The target was a Nif11 domain-containing protein from Synechococcaceae.

Target sequence: MTEGSFPNLEALPRGPLTMALMVQLEPPPLRRLLKKGLRRGLSTAELRQCLDADWGLALESESASSLLKALQDRRWFISSADADVWKTHLGS

Starting minibinder sequence: EAKVELFKERIRDMYEDEPELGQTLLRMIDLVANGKPAESVRRVLIEARASKDDARALGQYIASLFVYAGINDPRLYREVQAVFRELSQ

Folding the sequences together gives this model.
Amino acid sequence: MTEGSFPNLEALPRGPLTMALMVQLEPPPLRRLLKKGLRRGLSTAELRQCLDADWGLALESESASSLLKALQDRRWFISSADADVWKTHLGS
Amino acid sequence: EAKVELFKERIRDMYEDEPELGQTLLRMIDLVANGKPAESVRRVLIEARASKDDARALGQYIASLFVYAGINDPRLYREVQAVFRELSQ
């Protein structure tokens, strides 16, 4: 049984995100978040809902900011304020 | 093998909000892992297509699936990629 918890951000791999890498990420809510960004992406409202549902976090919280920064620094999960969208970017 | 079964379990979890698409992907994983003809994969990919962005993500997913599942069949890979290209036009 996988318990919901916050990811170990410093342990996240460096380098491009692939589906093979994404499937190996812990914990399960991180995999679900990145999956939801794969296609049309997430609006800010949808992102708020995911953070609250899986981790009980407000988007403005320190934990959520740290998570999103870690993902953006790796270029895995990129926001566009103009489009109100957050998308998962798969590299190779 | 064990890697394929772990991949399937995590796909099921990742797609819990879209269980029909998740099951389609599980069928695709089984077909590829068992070396089935590309035409079998074509039907699964048709069922999974949704938008242009989805088609692009599925193409990268297919490439990752061959790597993650340890499948070393270049002809099957090329045939499956050709199906993907047809569907994303």

All structures and all effects on binding were computed, not measured.

## Mutant 1

Changing the binder's Tyr61 to Gln seemed to leave predicted affinity intact. The tyrosine, on helix 4, lay against target Met19. Glutamine kept that contact and also reached target Leu38, suggesting that a ring was not essential here. The starting design remained the current lead.

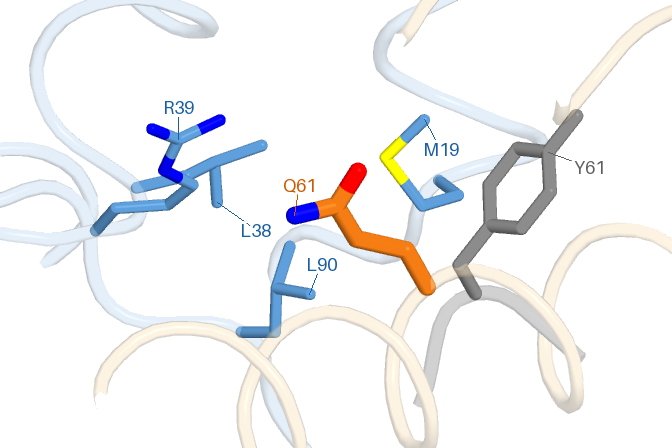
Tyr61 to Gln, with the old side chain gray, the new one orange, and target Met19, Leu38, Arg39 and Leu90 blue. Only one of the repeated predictions is pictured each time, with dashes for its possible hydrogen bonds; the description keeps to bonds found in a majority of the models.

## Mutant 2

With Arg10 to Tyr, Tyr15 to Pro and Gln60 to Val, the binder was predicted to bind far less avidly. On helix 1, Arg10 had formed a salt bridge with target Glu26 and hydrogen bonds to the target backbone at Val23 and Gln24, while Tyr15 rested on target Lys35. Gln60, on helix 4, had only grazed target Leu90. The mutant could not be placed reliably. Losing arginine's polar contacts or putting proline in a helix could each have been responsible.

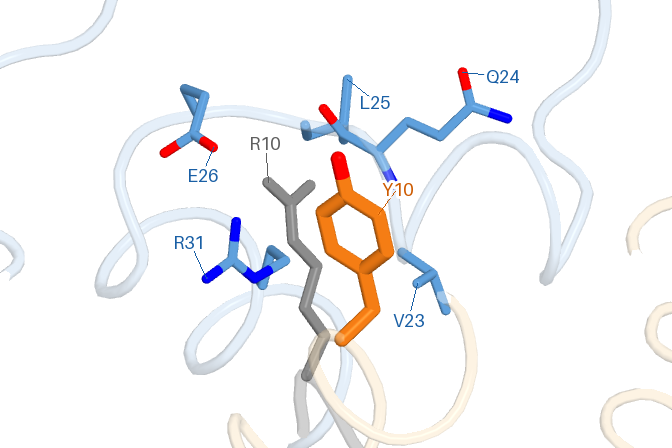
Arg10 to Tyr, overlaid on the current lead's pose, near target Val23, Gln24, Glu26 and Arg31.

## Mutant 3

Arg10 to Phe alone likely made a far looser binder than the current lead, according to the prediction. No dependable complex emerged. Phenylalanine can neither pair with target Glu26 nor donate side-chain hydrogen bonds to the target backbone, so the site appeared to need arginine's polar end as well as its bulk.

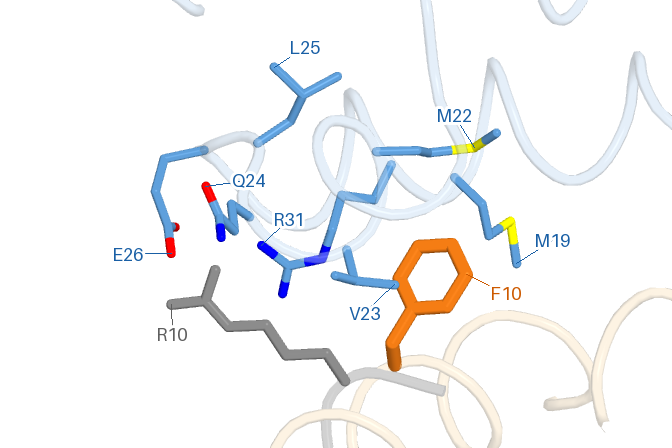
Arg10 to Phe among target residues including Val23, Gln24, Glu26 and Arg31.

## Mutant 4

Phe7 to Tyr seemed to preserve computed affinity. Either ring, projecting from helix 1, leaned on target Val23. Tyrosine added a hydrogen bond to target Gln24, perhaps worth little more than the bonds to water it replaced. Phe7 was retained.

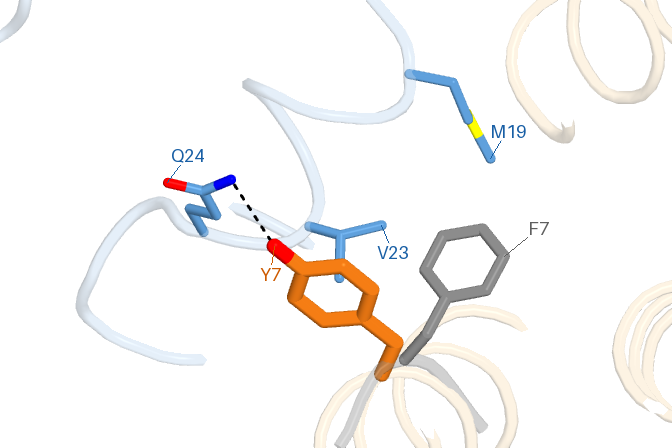
Phe7 to Tyr beside target Met19, Val23 and Gln24.

## Mutant 5

With Asp13 to Tyr, the modelled binder may well have bound less avidly. This helix 1 aspartate had formed a salt bridge with target Arg32. Tyrosine hydrogen-bonded to that arginine and touched target Pro28, but these contacts apparently could not replace the charge pair. Binder Met14 also lost touch with target Met22 and Val23.

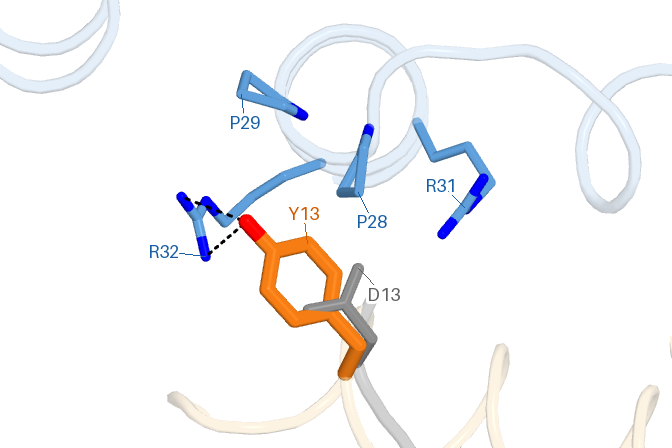
Asp13 to Tyr with target Pro28, Pro29, Arg31 and Arg32.

## Mutant 6

Glu18 to Tyr, Gln60 to Leu, Ser64 to Ile and Tyr68 to Val together gave what was predicted to be a much looser binder. Glu18, in the loop after helix 1, had paired with target Lys35 and Arg39. On helix 4, Gln60 had brushed target Leu90, Ser64 had met target Met19, and Tyr68 had covered target Val23 and Gln24. The mutant's placement was uncertain, and the effects of lost charge, added bulk at 64 and a missing ring at 68 could not be separated.

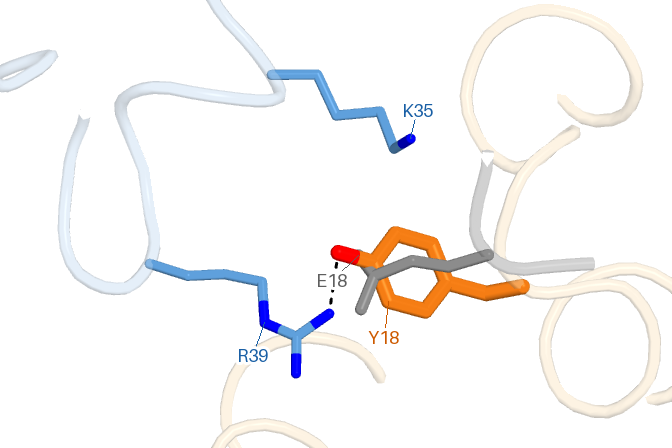
Glu18 to Tyr next to target Lys35 and Arg39.

## Mutant 7

Phe7 to Arg, Glu16 to Pro, Asp17 to Met and Leu21 to Ser seemed to diminish predicted affinity sharply. Phe7 had contacted target Val23, loop residues Glu16 and Asp17 had paired with target Arg32 and Lys35 respectively, and Leu21 on helix 2 had skimmed target Arg39. No convincing binding mode was found. Removing acids and adding an arginine plausibly suited this basic surface poorly, though no single substitution could be blamed.

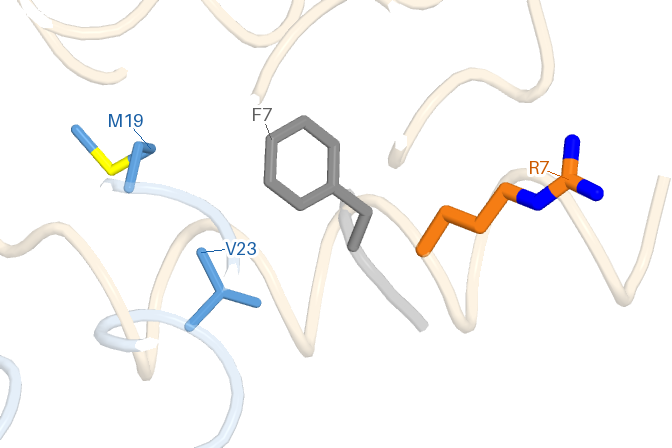
Phe7 to Arg, superimposed on the current lead's pose, near target Met19 and Val23.

## Mutant 8

With Ile11 to Glu, the binder was expected to bind far less avidly. Ile11 had only just reached target Val23, and the mutant had no trustworthy pose, so contacts did not explain the loss. The isoleucine may have helped seat helix 1 against the binder's own core, where a charge would be costly.

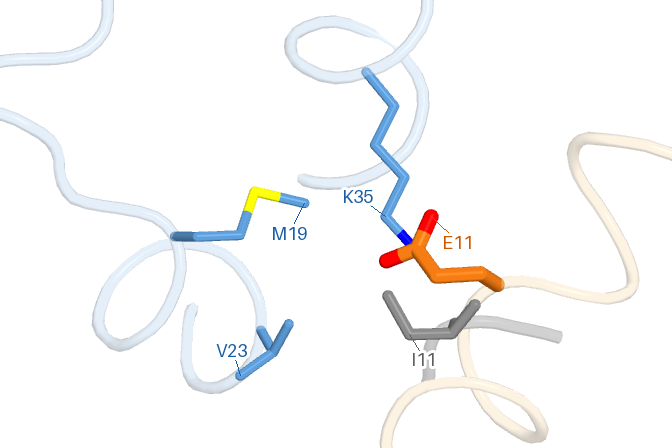
Ile11 to Glu with target Met19, Val23 and Lys35.

## Mutant 9

Ile11 to Glu, Met14 to Leu and Tyr61 to Phe likely made the modelled binder far looser than the current lead. Met14, on helix 1, had nestled among target Met22, Val23, Arg31 and Lys35, and Tyr61 had touched target Met19. The new contacts could not be established. Because Ile11 to Glu had been so damaging alone, the result said little about its companions.

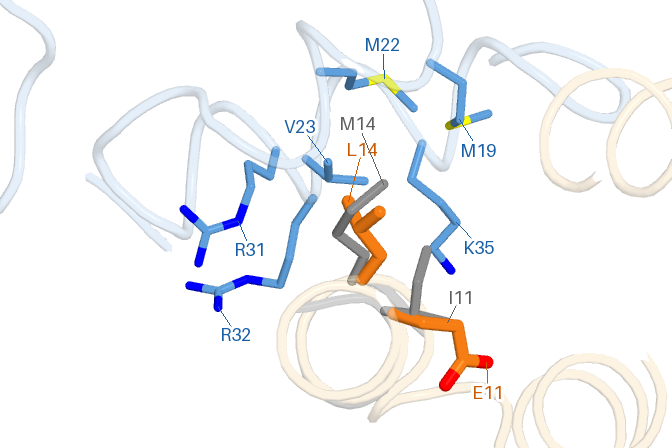
Met14 to Leu and Ile11 to Glu amid target Met19, Met22, Val23, Arg31, Arg32 and Lys35.

## Mutant 10

Glu16 to Arg, Tyr61 to Phe and Tyr68 to Phe seemed to enhance predicted affinity greatly. Position 16 gave up its salt bridge with target Arg32 for one with target Asp54, although the new arginine stayed close to Arg32 and its like charge. Phe61 kept target Met19 and added Val23, while Phe68 lay on target Val23 and Gln24 as tyrosine had. Binder Asp17 switched from target Lys35 to Lys36.

Dropping the hydroxyls may have suited the hydrophobic patch, and the new salt bridge may have helped, but neither effect was isolated. All three substitutions were carried forward as the current lead.

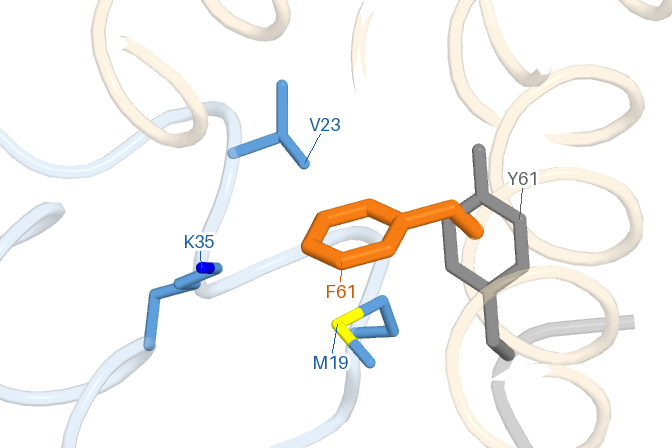
Tyr61 to Phe alongside target Met19, Val23 and Lys35.

## Mutant 11

With Ala57 to Glu, the binder may well have bound more avidly, going by the prediction. Alanine, on helix 4, had scarcely reached target Met19. Glutamate formed salt bridges with target Lys35 and Arg39, while binder Glu18 lost its own with Arg39. A longer, acidic side chain apparently put a nearly idle position to work against the basic patch. This mutant became the current lead.

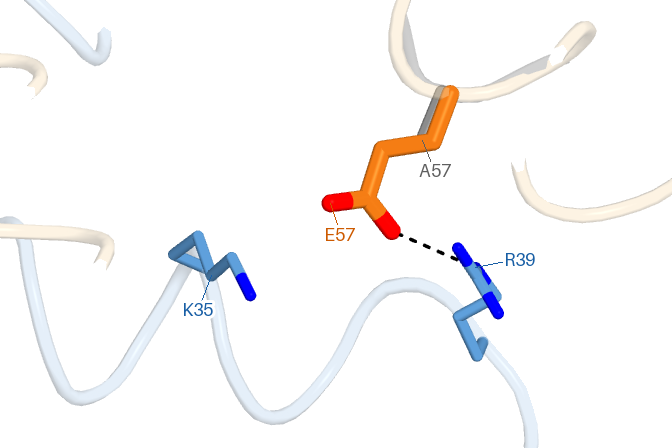
Ala57 to Glu beside target Lys35 and Arg39.

## Mutant 12

Phe7 to Leu, Tyr15 to Ser, Glu57 to Trp and Val67 to Leu likely made a far looser binder in the computed comparison. Leu7 still met target Val23, but Ser15 hardly reached target Lys35, and Leu67 on helix 4 lost valine's contact with target Ala20. Trp57 lay against target Leu38 and Arg39 without glutamate's salt bridges. Binder Arg10 also lost its hydrogen bond to target Gln24, and Arg16 its pairing with target Asp54. Salt bridges regained by binder Asp17 and Glu18 apparently did not offset these losses.

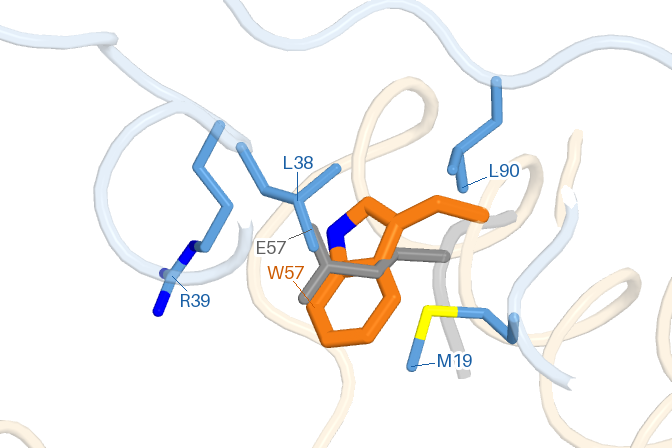
Glu57 to Trp, with the current lead laid onto the mutant's pose, near target Met19, Leu38, Arg39 and Leu90.

## Mutant 13

Met14 to Phe, Asp17 to Leu and Glu57 to Ser seemed to diminish computed affinity severely. Met14 had fitted among target Met22, Arg31 and Lys35, Asp17 had paired with target Lys36, and Glu57 with target Lys35 and Arg39. The complex could not be modelled with confidence. A rigid ring at 14, the loss of both acids, or the combination may have been the cause.

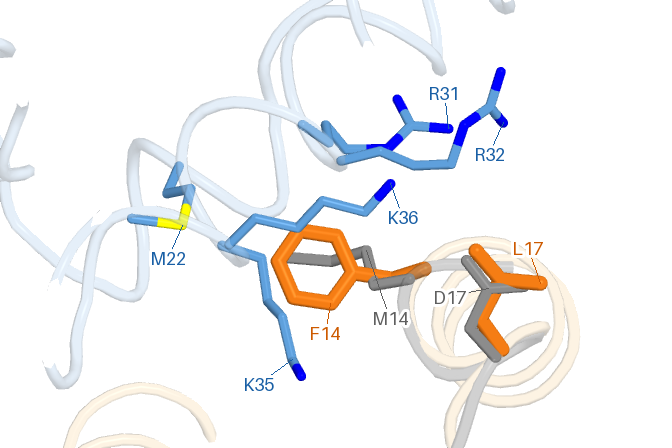
Met14 to Phe and Asp17 to Leu, overlaid on the current lead's pose, with target Met22, Arg31, Arg32, Lys35 and Lys36.

## Mutant 14

With Asp13 to Gln, the binder was predicted to bind much less avidly. Glutamine traded the salt bridge with target Arg32 for a hydrogen bond to target Arg31, and binder Glu57 lost its pairing with target Lys35. Both neutral replacements at position 13 had now fared worse despite forming hydrogen bonds, which pointed to a need for negative charge.

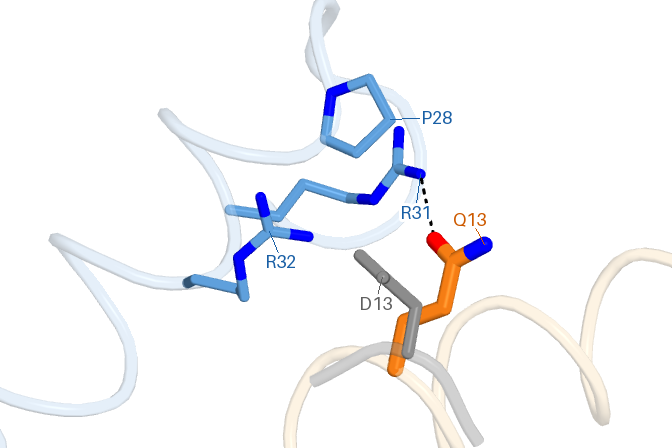
Asp13 to Gln near target Pro28, Arg31 and Arg32.

## Mutant 15

Glu1 to Ser, Asp54 to Glu, Phe61 to Tyr and Ser64 to Gly likely made the modelled binder tighter than the current lead. Position 1 made no lasting target contact in either form. On helix 4, binder Glu54 touched target Arg39 but lacked aspartate's salt bridge. The restored Tyr61 kept target Met19 and Val23 and added Met22 and Leu38, while Gly64 only brushed target Met19 and Ala20, where serine had rested.

Glycine may have left room for the ring to settle more broadly, though no mutant tested that alone. All four substitutions passed into the current lead.

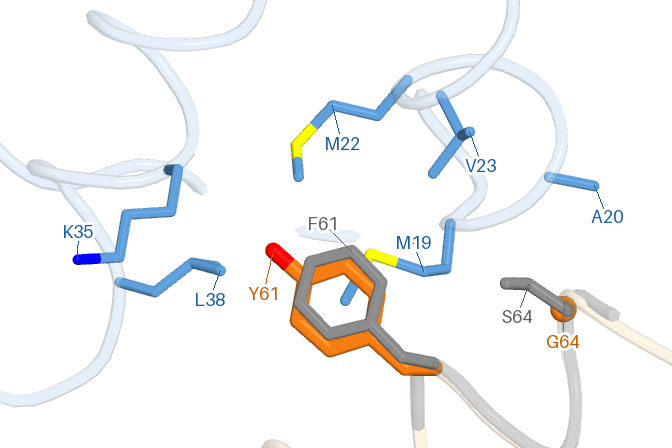
Phe61 to Tyr and Ser64 to Gly among target Met19, Ala20, Met22, Val23, Lys35 and Leu38.

## Mutant 16

Met14 to Tyr, Leu21 to Ile and Asp53 to Glu seemed to diminish predicted affinity greatly. Met14 had lain along target Arg31 and Lys35. Asp53, on helix 4, had contacted target Arg39, which Leu21 only grazed. No reliable arrangement emerged. Crowding by the ring at 14 was a plausible but unproven cause, as the other substitutions were conservative.

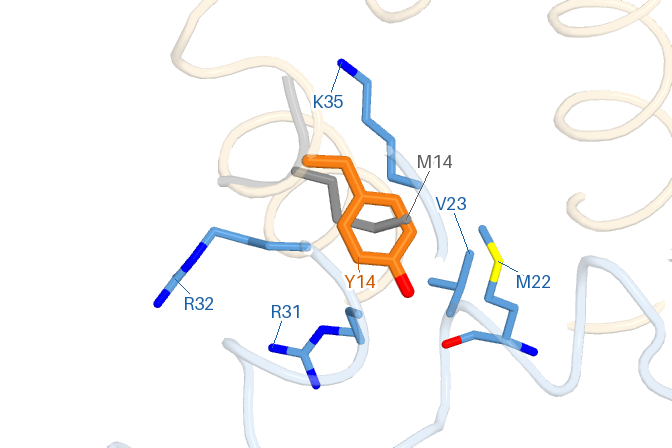
Met14 to Tyr, superimposed on the current lead's pose, with target Met22, Val23, Arg31, Arg32 and Lys35.

## The overall lead

Mutant 15 was the best design, with a confidently modelled interface and far better predicted binding than the start. It carried Glu1 to Ser, Glu16 to Arg, Asp54 to Glu, Ala57 to Glu, Ser64 to Gly and Tyr68 to Phe.

Final sequence: SAKVELFKERIRDMYRDEPELGQTLLRMIDLVANGKPAESVRRVLIEARASKDEARELGQYIAGLFVFAGINDPRLYREVQAVFRELSQ

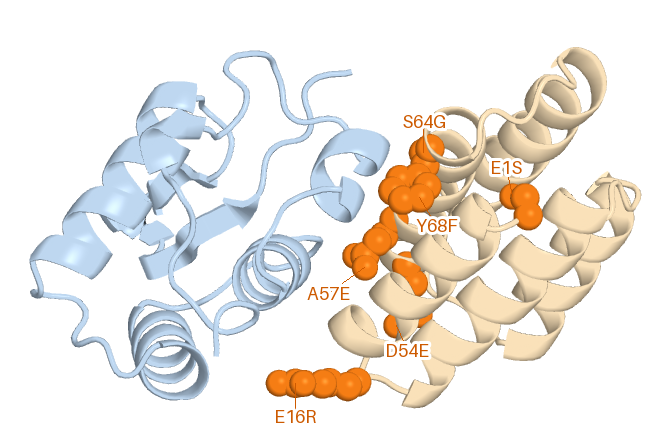
The final complex, with the target pale blue, the binder pale orange and side chains that differ from the start as orange spheres.

## What the predictions favored

The predictions favored acids facing the target's basic residues. The clearest evidence was for binder Asp13 opposite target Arg32 and binder Glu57 opposite target Arg39, with binder Asp17 and Glu18 supplying further salt bridges. They also favored arginine at binder position 10, engaging target Glu26 and the nearby backbone. Arginine at binder position 16 belonged to a favorable combination but was never tested alone.

Over the hydrophobic patch around target Met19 and Val23, the best designs carried aromatic rings at binder positions 7, 61 and 68, with Val67 against target Ala20 and a small residue at 64. Phenylalanine and tyrosine both served at 7 and 61, and glutamine was tolerated at 61 in the starting design.

The binder substitutions most clearly worth avoiding were an aromatic ring at 10, a neutral residue at 13 and an acid in place of Ile11. Rings at 14, prolines at 15 or 16, and loss of the acids at 17 or 18 appeared only in combinations, all of which were predicted to bind far more weakly.